# Mutating a nanobody against an AbiEii/AbiGii family protein

An arginine sits on a helix of the target, offering a partner two kinds of chemistry: a positively charged tip and a hydrocarbon stem. It belongs to a bacterial nucleotidyl transferase of the AbiEii/AbiGii toxin family, and our binder is a nanobody, an antibody domain with three binding loops, CDR1 to CDR3.

The target, possibly one domain of the full protein: MQSQKEVSFFKLIRELNRAKVRYLIIGRRAVILYGGPVLTVDIDLWIHPEDKRRVLSLLLDRLGLEISHPPDTKKPIISGFSGSRKFDLFFQRSVKNIENEKIEFEDCYKNSILKEDPREDISFRIPSIDDLIRLKKIRKPNVKDEQDIAYLLKAKRLFGKPKTR

The starting nanobody: QVQLQESGGGSVQAGGSLTLSCAASGYDFSDFTMGWFRQAPGKENEGVAAISTRGRSTTYADSVKGRFTISRDNAKDTVYLRMNSLKPEDTAIYYCASGDFPSLLPGYFQYWGQGTQVTVSS

In silico complex, binder last:
């Protein structure tokens, strides 16, 4: 009867918020949320490792989505699927960038910004501009990463909170 | 399977009006932002109008402000584009699209209709 469910970005985030999951929207979607003129359909979430089982159960049981591995997997990076859409979920407690800097989830979460959109009745948790730039350097930046970093530096100079377009 | 089907296109004289409709199926329409885009021969795909999931926020291209109105009916899974004071430069194939943000940038939209032709004669 049912085809694979389509779950919107808004519904996914609302469910994470309702479940009080500790998450950060990262990647190019976070740049969009800072008003960046970039394009992506990708959704990348960094989730507290202690919330991993709860999030995977939410995706499977409440949202009816597929995941790339069983919910008891020890893997720190898991994909979720909604129709043709892929969600990348990162459960590492910390990551290192190419400058050997250790970036802790808890520090990024403490410094994070809760961006509210009353027009959609939703809030998004995103890293600070500084932390997002540090996260963009987990690998050697490509041209798109450099463009994103340049935008974020400009947004930081103009004010602390970029407007949503 | 997600499907978006436009209708309501056609030929009209300059100064006339048309209303386009886009029926959605295969997903929960009320959870998605909707937009209208157009492409004239030899030109880039251009964002025309976009509307938030609940209709509380709308965005328009400068070229259509005051003449075009986007609206949605979440009970009927349908988005509309009412086009008034049509000009020959509005001639294009019009596409509805479904996505994550009420934006005029096509990269925010993952599902697209097949398009409906609007022709405005002088």
């Amino acid at each position: 009867m049912q085809s694979q469910k389509e779950v919107s970005f808004f519904k996914l985030i609302r469910e994470l918020n309702r479940a009080k999951v500790r998450y950060l929207i990262i990647g190019r979607r976070a740049v969009i949320l800072y008003g960046g003129p970039v394009l992506t359909v990708d959704i990348d979430l960094w989730i507290h490792p202690e919330d991993k089982r709860r999030v995977l159960s939410l995706l499977l049981d409440r949202l009816g989505l597929e995941i790339s591995h069983p919910p008891d997997t020890k893997k720190p990076i898991i994909s979720g699927f909604s129709g043709s859409r892929k969600f990348d979920l990162f459960f590492q407690r910390s990551v290192k960038n190419i400058e050997n800097e250790k970036i802790e989830f808890e520090d990024c979460y403490k410094n994070s910004i809760l961006k509210e959109d009353p027009r959609e009745d939703i809030s998004f948790r995103i890293p600070s501009i500084d932390d997002l730039i540090r996260l963009k350097k987990i690998r050697k930046p490509n041209v798109k990463d450099e463009q994103d970093i340049a935008y974020l530096l400009k947004a930081k100079r103009l004010f602390g909170k970029p407007k949503t377009r | 399977q997600v499907q978006l089907q436009e209708s309501g296109g056609g030929s009209v004289q300059a100064g006339g009006s048309l209303t386009l409709s886009c029926a959605a199926s295969g997903y929960d329409f009320s959870d998605f932002t909707m937009g209208w885009f157009r492409q004239a021969p030899g030109k880039e795909n251009e964002g025309v109008a976009a509307i938030s999931t609940r209709g509380r926020s709308t965005t328009y291209a400068d070229s259509v402000k005051g003449r075009f109105t986007i609206s949605r009916d979440n009970a009927k899974d349908t988005v509309y584009l009412r086009m008034n004071s049509l000009k020959p430069e509005d001639t294009a194939i019009y596409y509805c699209a479904s996505g994550d943000f009420p934006s005029l940038l096509p990269g925010y939209f993952q599902y697209w209709g097949q398009g409906t032709q609007v022709t405005v004669s002088s």

Every structure here is modeled, and every binding outcome is predicted rather than measured. Residues are numbered sequentially along each chain, without an antibody numbering scheme. Each candidate mutates the incumbent, the best nanobody so far. Initially that is the starting design, which the model cannot place confidently on the target.

## Gln110 to Lys, Tyr111 to Asn

What do a positive charge and a small amide do at the end of CDR3?

Result: Computed binding goes down. Neither design has a reliable pose, so contacts cannot explain why.

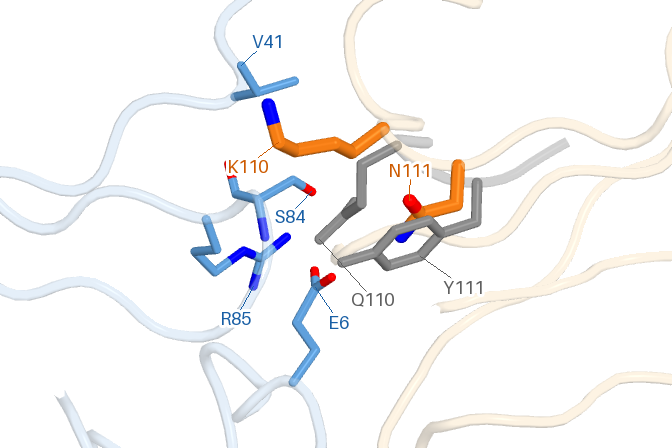
Gln110 to Lys and Tyr111 to Asn near target Glu6 and Arg85, with old side chains gray, new ones orange and target residues blue. Only one of the repeated predictions is pictured each time, with dashes for its possible hydrogen bonds; only those that persist from model to model count as bonds in the text.

## Ser57 to Tyr, Asp100 to Trp, Tyr108 to Trp

How does extra aromatic bulk fare in CDR2 and CDR3?

Result: By the model, this candidate is less likely to bind. Its placement stays uncertain despite the added ring surface.

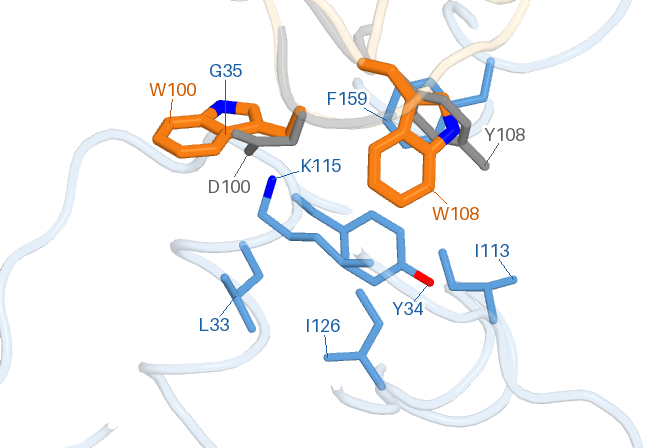
Asp100 to Trp and Tyr108 to Trp near target Tyr34 and Ile126, with the old binder overlaid on the new pose.

## Arg54 to Tyr, Arg56 to Ala, Tyr111 to Lys

What if CDR2 sheds two positive charges while CDR3 gains one?

Result: Computed binding falls, with no dependable interface to inspect.

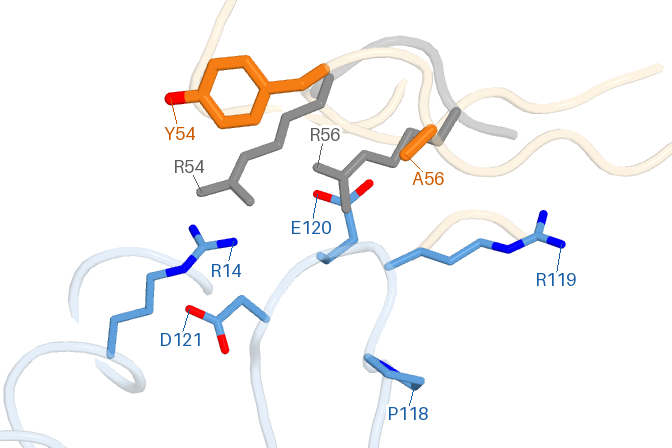
Arg54 to Tyr and Arg56 to Ala near target Arg14, Arg119 and Glu120.

## Tyr27 to Leu, Thr53 to Glu, Gly107 to Lys

What about a leucine in CDR1, an acid in CDR2 and a base in CDR3?

Result: The model rates binding less likely, and still settles on no pose.

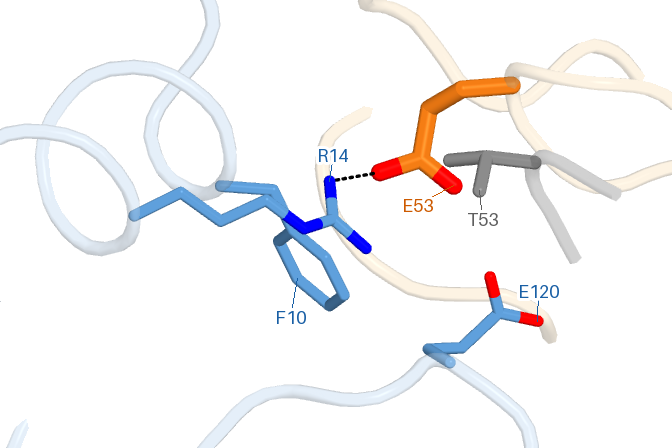
Thr53 to Glu near target Phe10, Arg14 and Glu120.

## Phe32 to Tyr, Asp100 to Glu

Do an added hydroxyl in CDR1 and a longer acid in CDR3 matter?

Result: Together they lower computed binding. The modeled complex is too uncertain to suggest a cause.

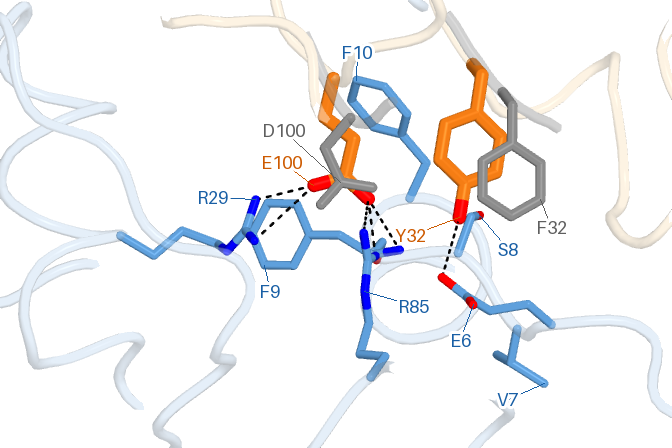
Phe32 to Tyr and Asp100 to Glu near target Phe9, Arg29 and Arg85.

## Asp31 to Gln, Thr53 to Lys, Arg54 to Trp

What happens when CDR1 loses an acid and CDR2 grows bulkier?

Result: Computed binding drops, again without a trustworthy pose. The starting design remains the incumbent.

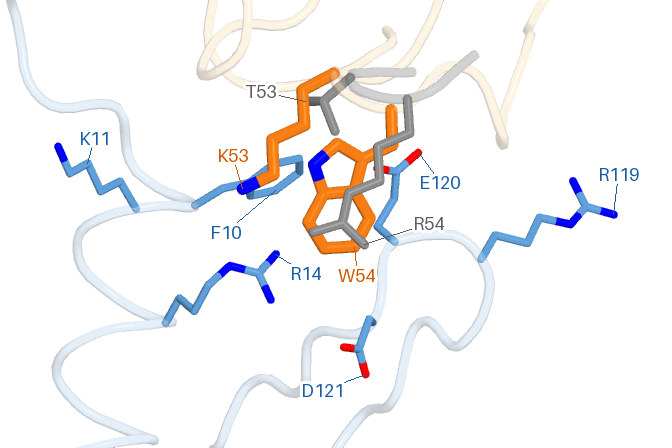
Thr53 to Lys and Arg54 to Trp near target Phe10, Arg14 and Glu120.

## Tyr108 to Gln

How does a flexible amide compare with a ring in CDR3?

Result: Computed binding goes up sharply, and this candidate becomes the incumbent. The nanobody now has a well-defined pose, with Gln108 resting against target Ile32 and hydrogen bonding to the backbone of target Val38. A slender polar side chain may reach that loop backbone where a broad ring fits poorly.

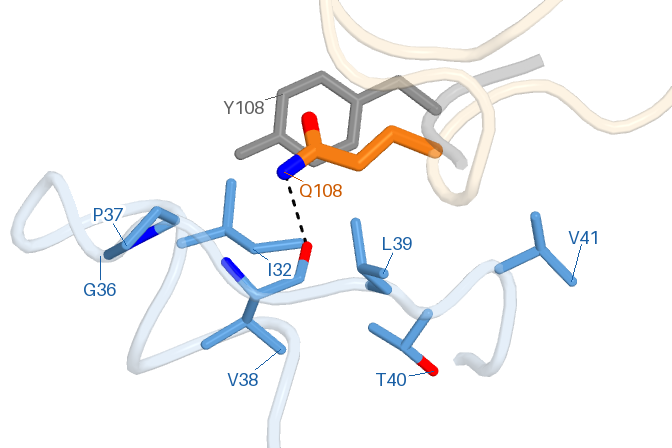
Tyr108 to Gln near target Ile32, Gly36 and Val38.

## Tyr27 to Leu, Asp31 to Gly, Pro102 to Phe

What comes of trimming CDR1 and replacing a CDR3 proline with an aromatic residue?

Result: The candidate is more likely to bind, by the model, and all three mutations carry forward. Phe102 lies against target Arg119, whereas Pro102 has no consistent contact. Leu27 only grazes target Lys5 and Glu6, giving up the tyrosine's packing against Glu6, while Gly31 keeps the backbone hydrogen bond to target Ser8.

Nearby, binder Gly26 and Asp28 gain backbone-to-backbone hydrogen bonds with target Glu6, and binder Phe32 meets target Val7. Either loop could account for the gain.

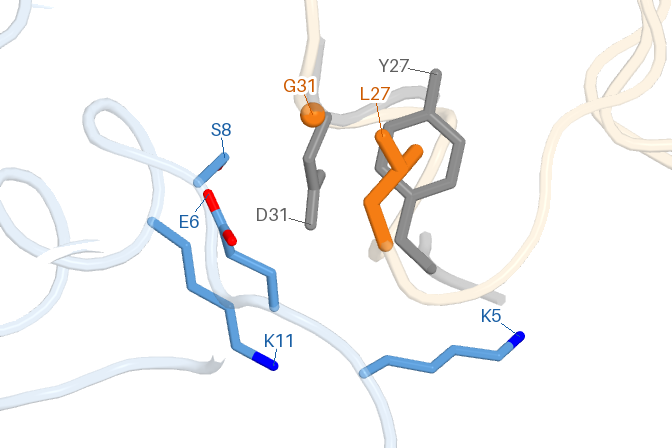
Tyr27 to Leu and Asp31 to Gly near target Lys5, Glu6 and Ser8.

## Asp100 to Glu

Does the length of this CDR3 acid matter on its own?

Result: Computed binding falls steeply. Like aspartate, Glu100 touches target Phe9 and forms salt bridges with target Arg29 and Arg85. It even adds a hydrogen bond to the Phe9 backbone, while binder Asp28 pairs with target Lys11. However, binder Phe101 loses target Phe9 and Leu33, and binder Leu105 loses target Pro37. The extra methylene may displace CDR3, though the contacts hardly explain so large a fall.

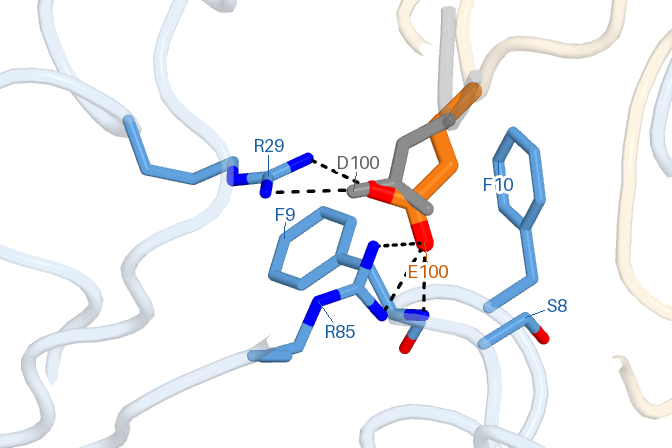
Asp100 to Glu near target Phe9, Arg29 and Arg85.

## Arg54 to Trp

What if a large neutral ring replaces this CDR2 arginine?

Result: Binding becomes less likely in the model. Arg54 sits near the like charge of target Arg14, and tryptophan removes that pairing but finds no lasting contact. Binder Asp28 gains a salt bridge to target Lys11, while binder Gln108 slips off target Ile32. Relieving an apparent repulsion does not seem to be enough.

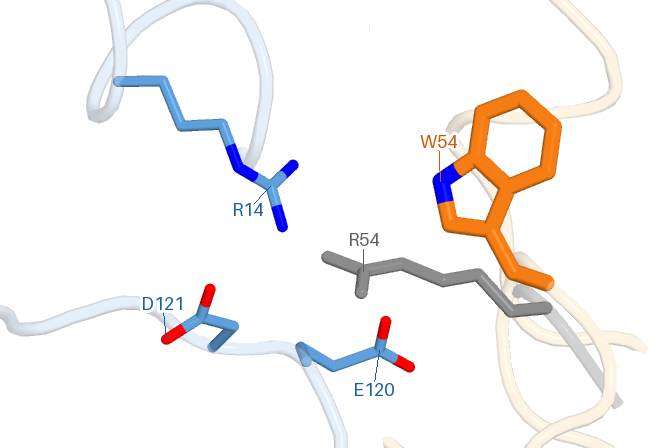
Arg54 to Trp near target Arg14, Glu120 and Asp121.

## Asp100 to Glu, Phe101 to Leu, Phe102 to Trp

How does CDR3 respond to three conservative swaps in a row?

Result: Computed binding goes far down. Glu100 keeps the salt bridges and Trp102 still meets target Arg119. Leu101, though, holds only target Ile32, where phenylalanine also reaches Phe9, Arg29 and Leu33. Binder Val2, Leu105 and Gln108 lose packing too. Since Glu100 alone causes a large drop, its neighbors' share is unclear.

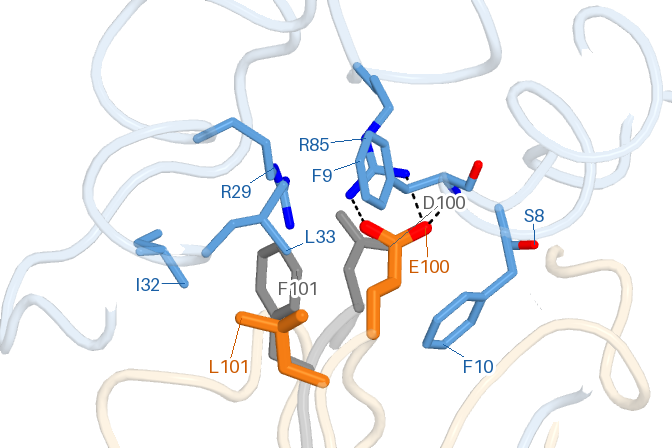
Asp100 to Glu and Phe101 to Leu near target Phe9, Arg29 and Ile32.

## Asp100 to Ala, Gln110 to Phe

What happens when two polar CDR3 residues turn nonpolar?

Result: The model finds binding far less likely and can no longer place the nanobody reliably. In the incumbent, Asp100 pairs with target Arg29 and Arg85, while Gln110 touches target Val41 and hydrogen bonds to Arg85. Stripping those arginines of polar partners is a plausible cause, though neither mutation is tested alone.

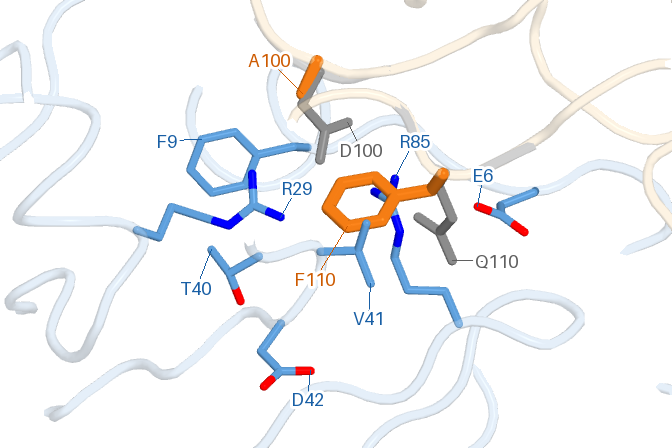
Asp100 to Ala and Gln110 to Phe, overlaid on the earlier design's pose, near target Arg29, Val41 and Arg85.

## Thr33 to Ile, Gln108 to Arg

What do a greasier CDR1 residue and a longer, charged CDR3 residue do together?

Result: Computed binding rises, making this the new incumbent. Ile33 packs against target Phe10, which threonine only brushes. Arg108 keeps the contacts with target Ile32 and Val38 and adds a hydrogen bond to the backbone of target Gly36. Either mutation may be responsible. Binder Phe101 and Leu105 lose the same contacts as with Asp100 to Glu, so those losses alone probably do not explain that earlier fall.

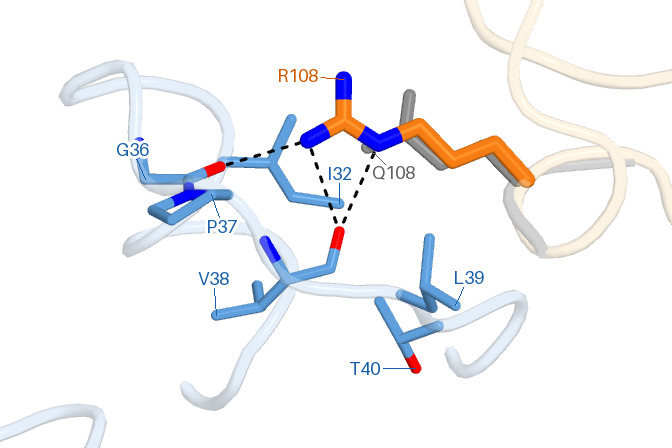
Gln108 to Arg near target Ile32, Gly36 and Val38.

## Arg108 to Gln, Tyr111 to Arg

Does it matter where CDR3 carries its arginine?

Result: Computed binding is about level, and the incumbent stays. Here Gln108 makes the same contacts as arginine, including target Gly36. Arg111 trades tyrosine's packing and hydrogen bond with target Glu6 for a salt bridge, keeping the hydrogen bond to target Ser84. Binder Leu105 regains target Pro37. The mutations may each be neutral, or may cancel.

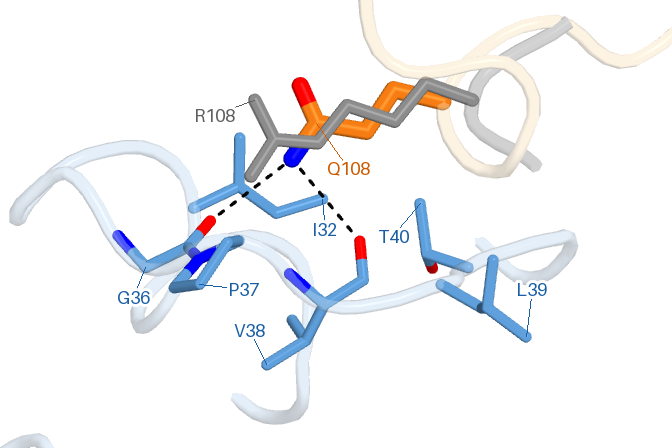
Arg108 to Gln near target Ile32, Gly36 and Val38.

## Leu27 to Phe, Phe101 to Leu

What if CDR1 and CDR3 exchange a leucine and a phenylalanine?

Result: This candidate is much less likely to bind, by the model. Phe27 makes fuller contact with target Glu6, but Leu101 loses target Arg29 and retains only Ile32. A flat ring may cover that arginine better than a branched chain, although position 27 could also contribute.

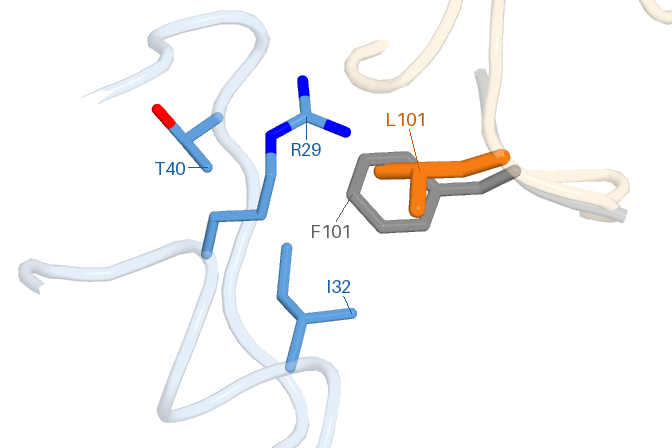
Phe101 to Leu near target Arg29, Ile32 and Thr40.

## Phe102 to Asp

How does an acid compare with a ring at this CDR3 position?

Result: Computed binding goes down. Asp102 forms a salt bridge with target Arg119 in place of phenylalanine's packing. The charge pair may not repay the lost surface contact and the cost of shedding water.

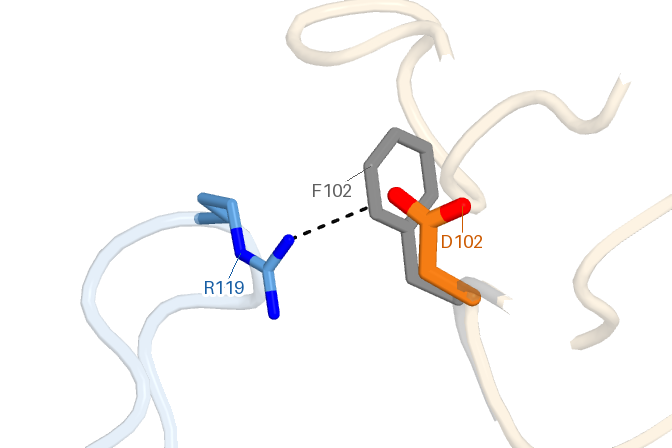
Phe102 to Asp beside target Arg119.

## Arg54 to Lys, Arg108 to Gln, Tyr111 to Arg

What if a CDR2 lysine accompanies the relocated CDR3 arginine?

Result: The model sees little change in binding, so the incumbent holds. Lys54 avoids arginine's close approach to target Arg14 but has no regular partner. Gln108 again preserves the contacts at its position, and Arg111 again bonds with target Glu6 and Ser84.

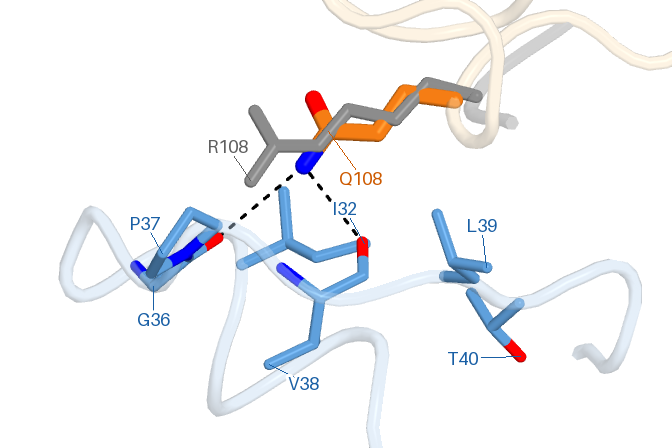
Arg108 to Gln beside target Ile32 and the Gly36 to Thr40 loop.

## Ser57 to Glu, Phe102 to Trp

How do an acid in CDR2 and a larger ring in CDR3 combine?

Result: Computed binding declines. Both positions still press against target Arg119, and Glu57 adds a salt bridge to it, but binder Phe32 loses target Glu6. The contacts do not reveal which mutation is costly.

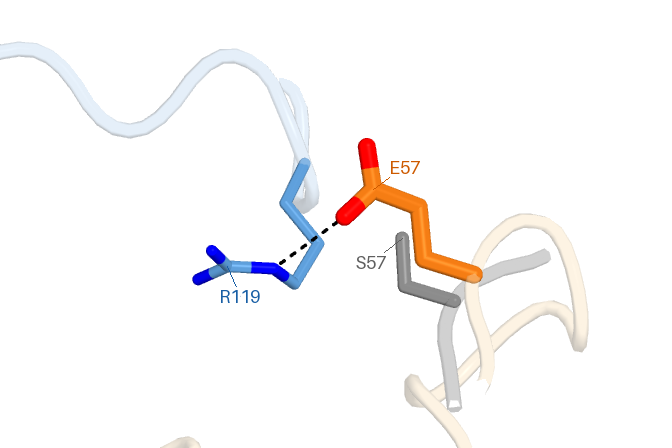
Ser57 to Glu beside target Arg119.

## The final design

The best design overall is the one made by Thr33 to Ile and Gln108 to Arg. It differs from the start by carrying Leu27, Gly31, Ile33, Phe102 and Arg108. Its computed binding is far higher, and its interface is confidently modeled.

The final nanobody: QVQLQESGGGSVQAGGSLTLSCAASGLDFSGFIMGWFRQAPGKENEGVAAISTRGRSTTYADSVKGRFTISRDNAKDTVYLRMNSLKPEDTAIYYCASGDFFSLLPGRFQYWGQGTQVTVSS

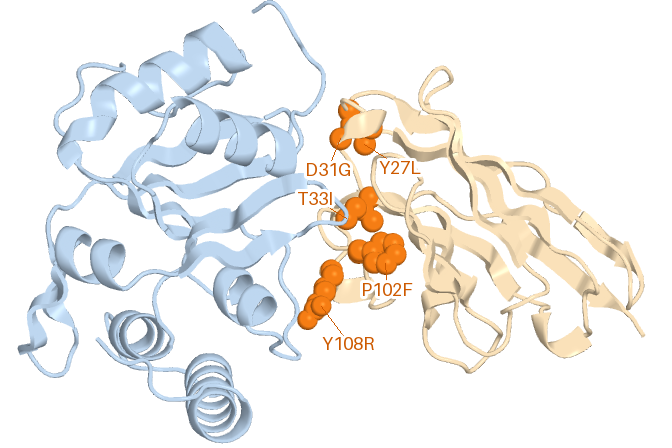
The whole final complex, with the target pale blue, the binder pale orange and side chains that differ from the start as orange spheres.

## What this target wants from a binder

The predictions favor an interface centered on CDR3. The clearest preferences are a short acid, Asp100, pairing with target Arg29 and Arg85, and a flexible hydrogen bond donor at 108, glutamine or arginine, lying against target Ile32 and reaching the loop backbone around Val38. Phenylalanine is favored at 102 against target Arg119. Combined mutations also suggest keeping Phe101 against the target's Arg29 helix and Gln110 beside target Arg85.

In support, the favored CDR1 bonds through its backbone to target Glu6 and Ser8 and sets a nonpolar Ile33 against target Phe10. In CDR2, Thr53 hydrogen bonds to target Glu120.

The predictions argue against lengthening the acid at 100, and probably against removing it. They also disfavor a ring at 108 and tryptophan at 54. Finally, they give no support to adding acids simply because target Arg119 is nearby: both candidates that gain that salt bridge have lower computed binding.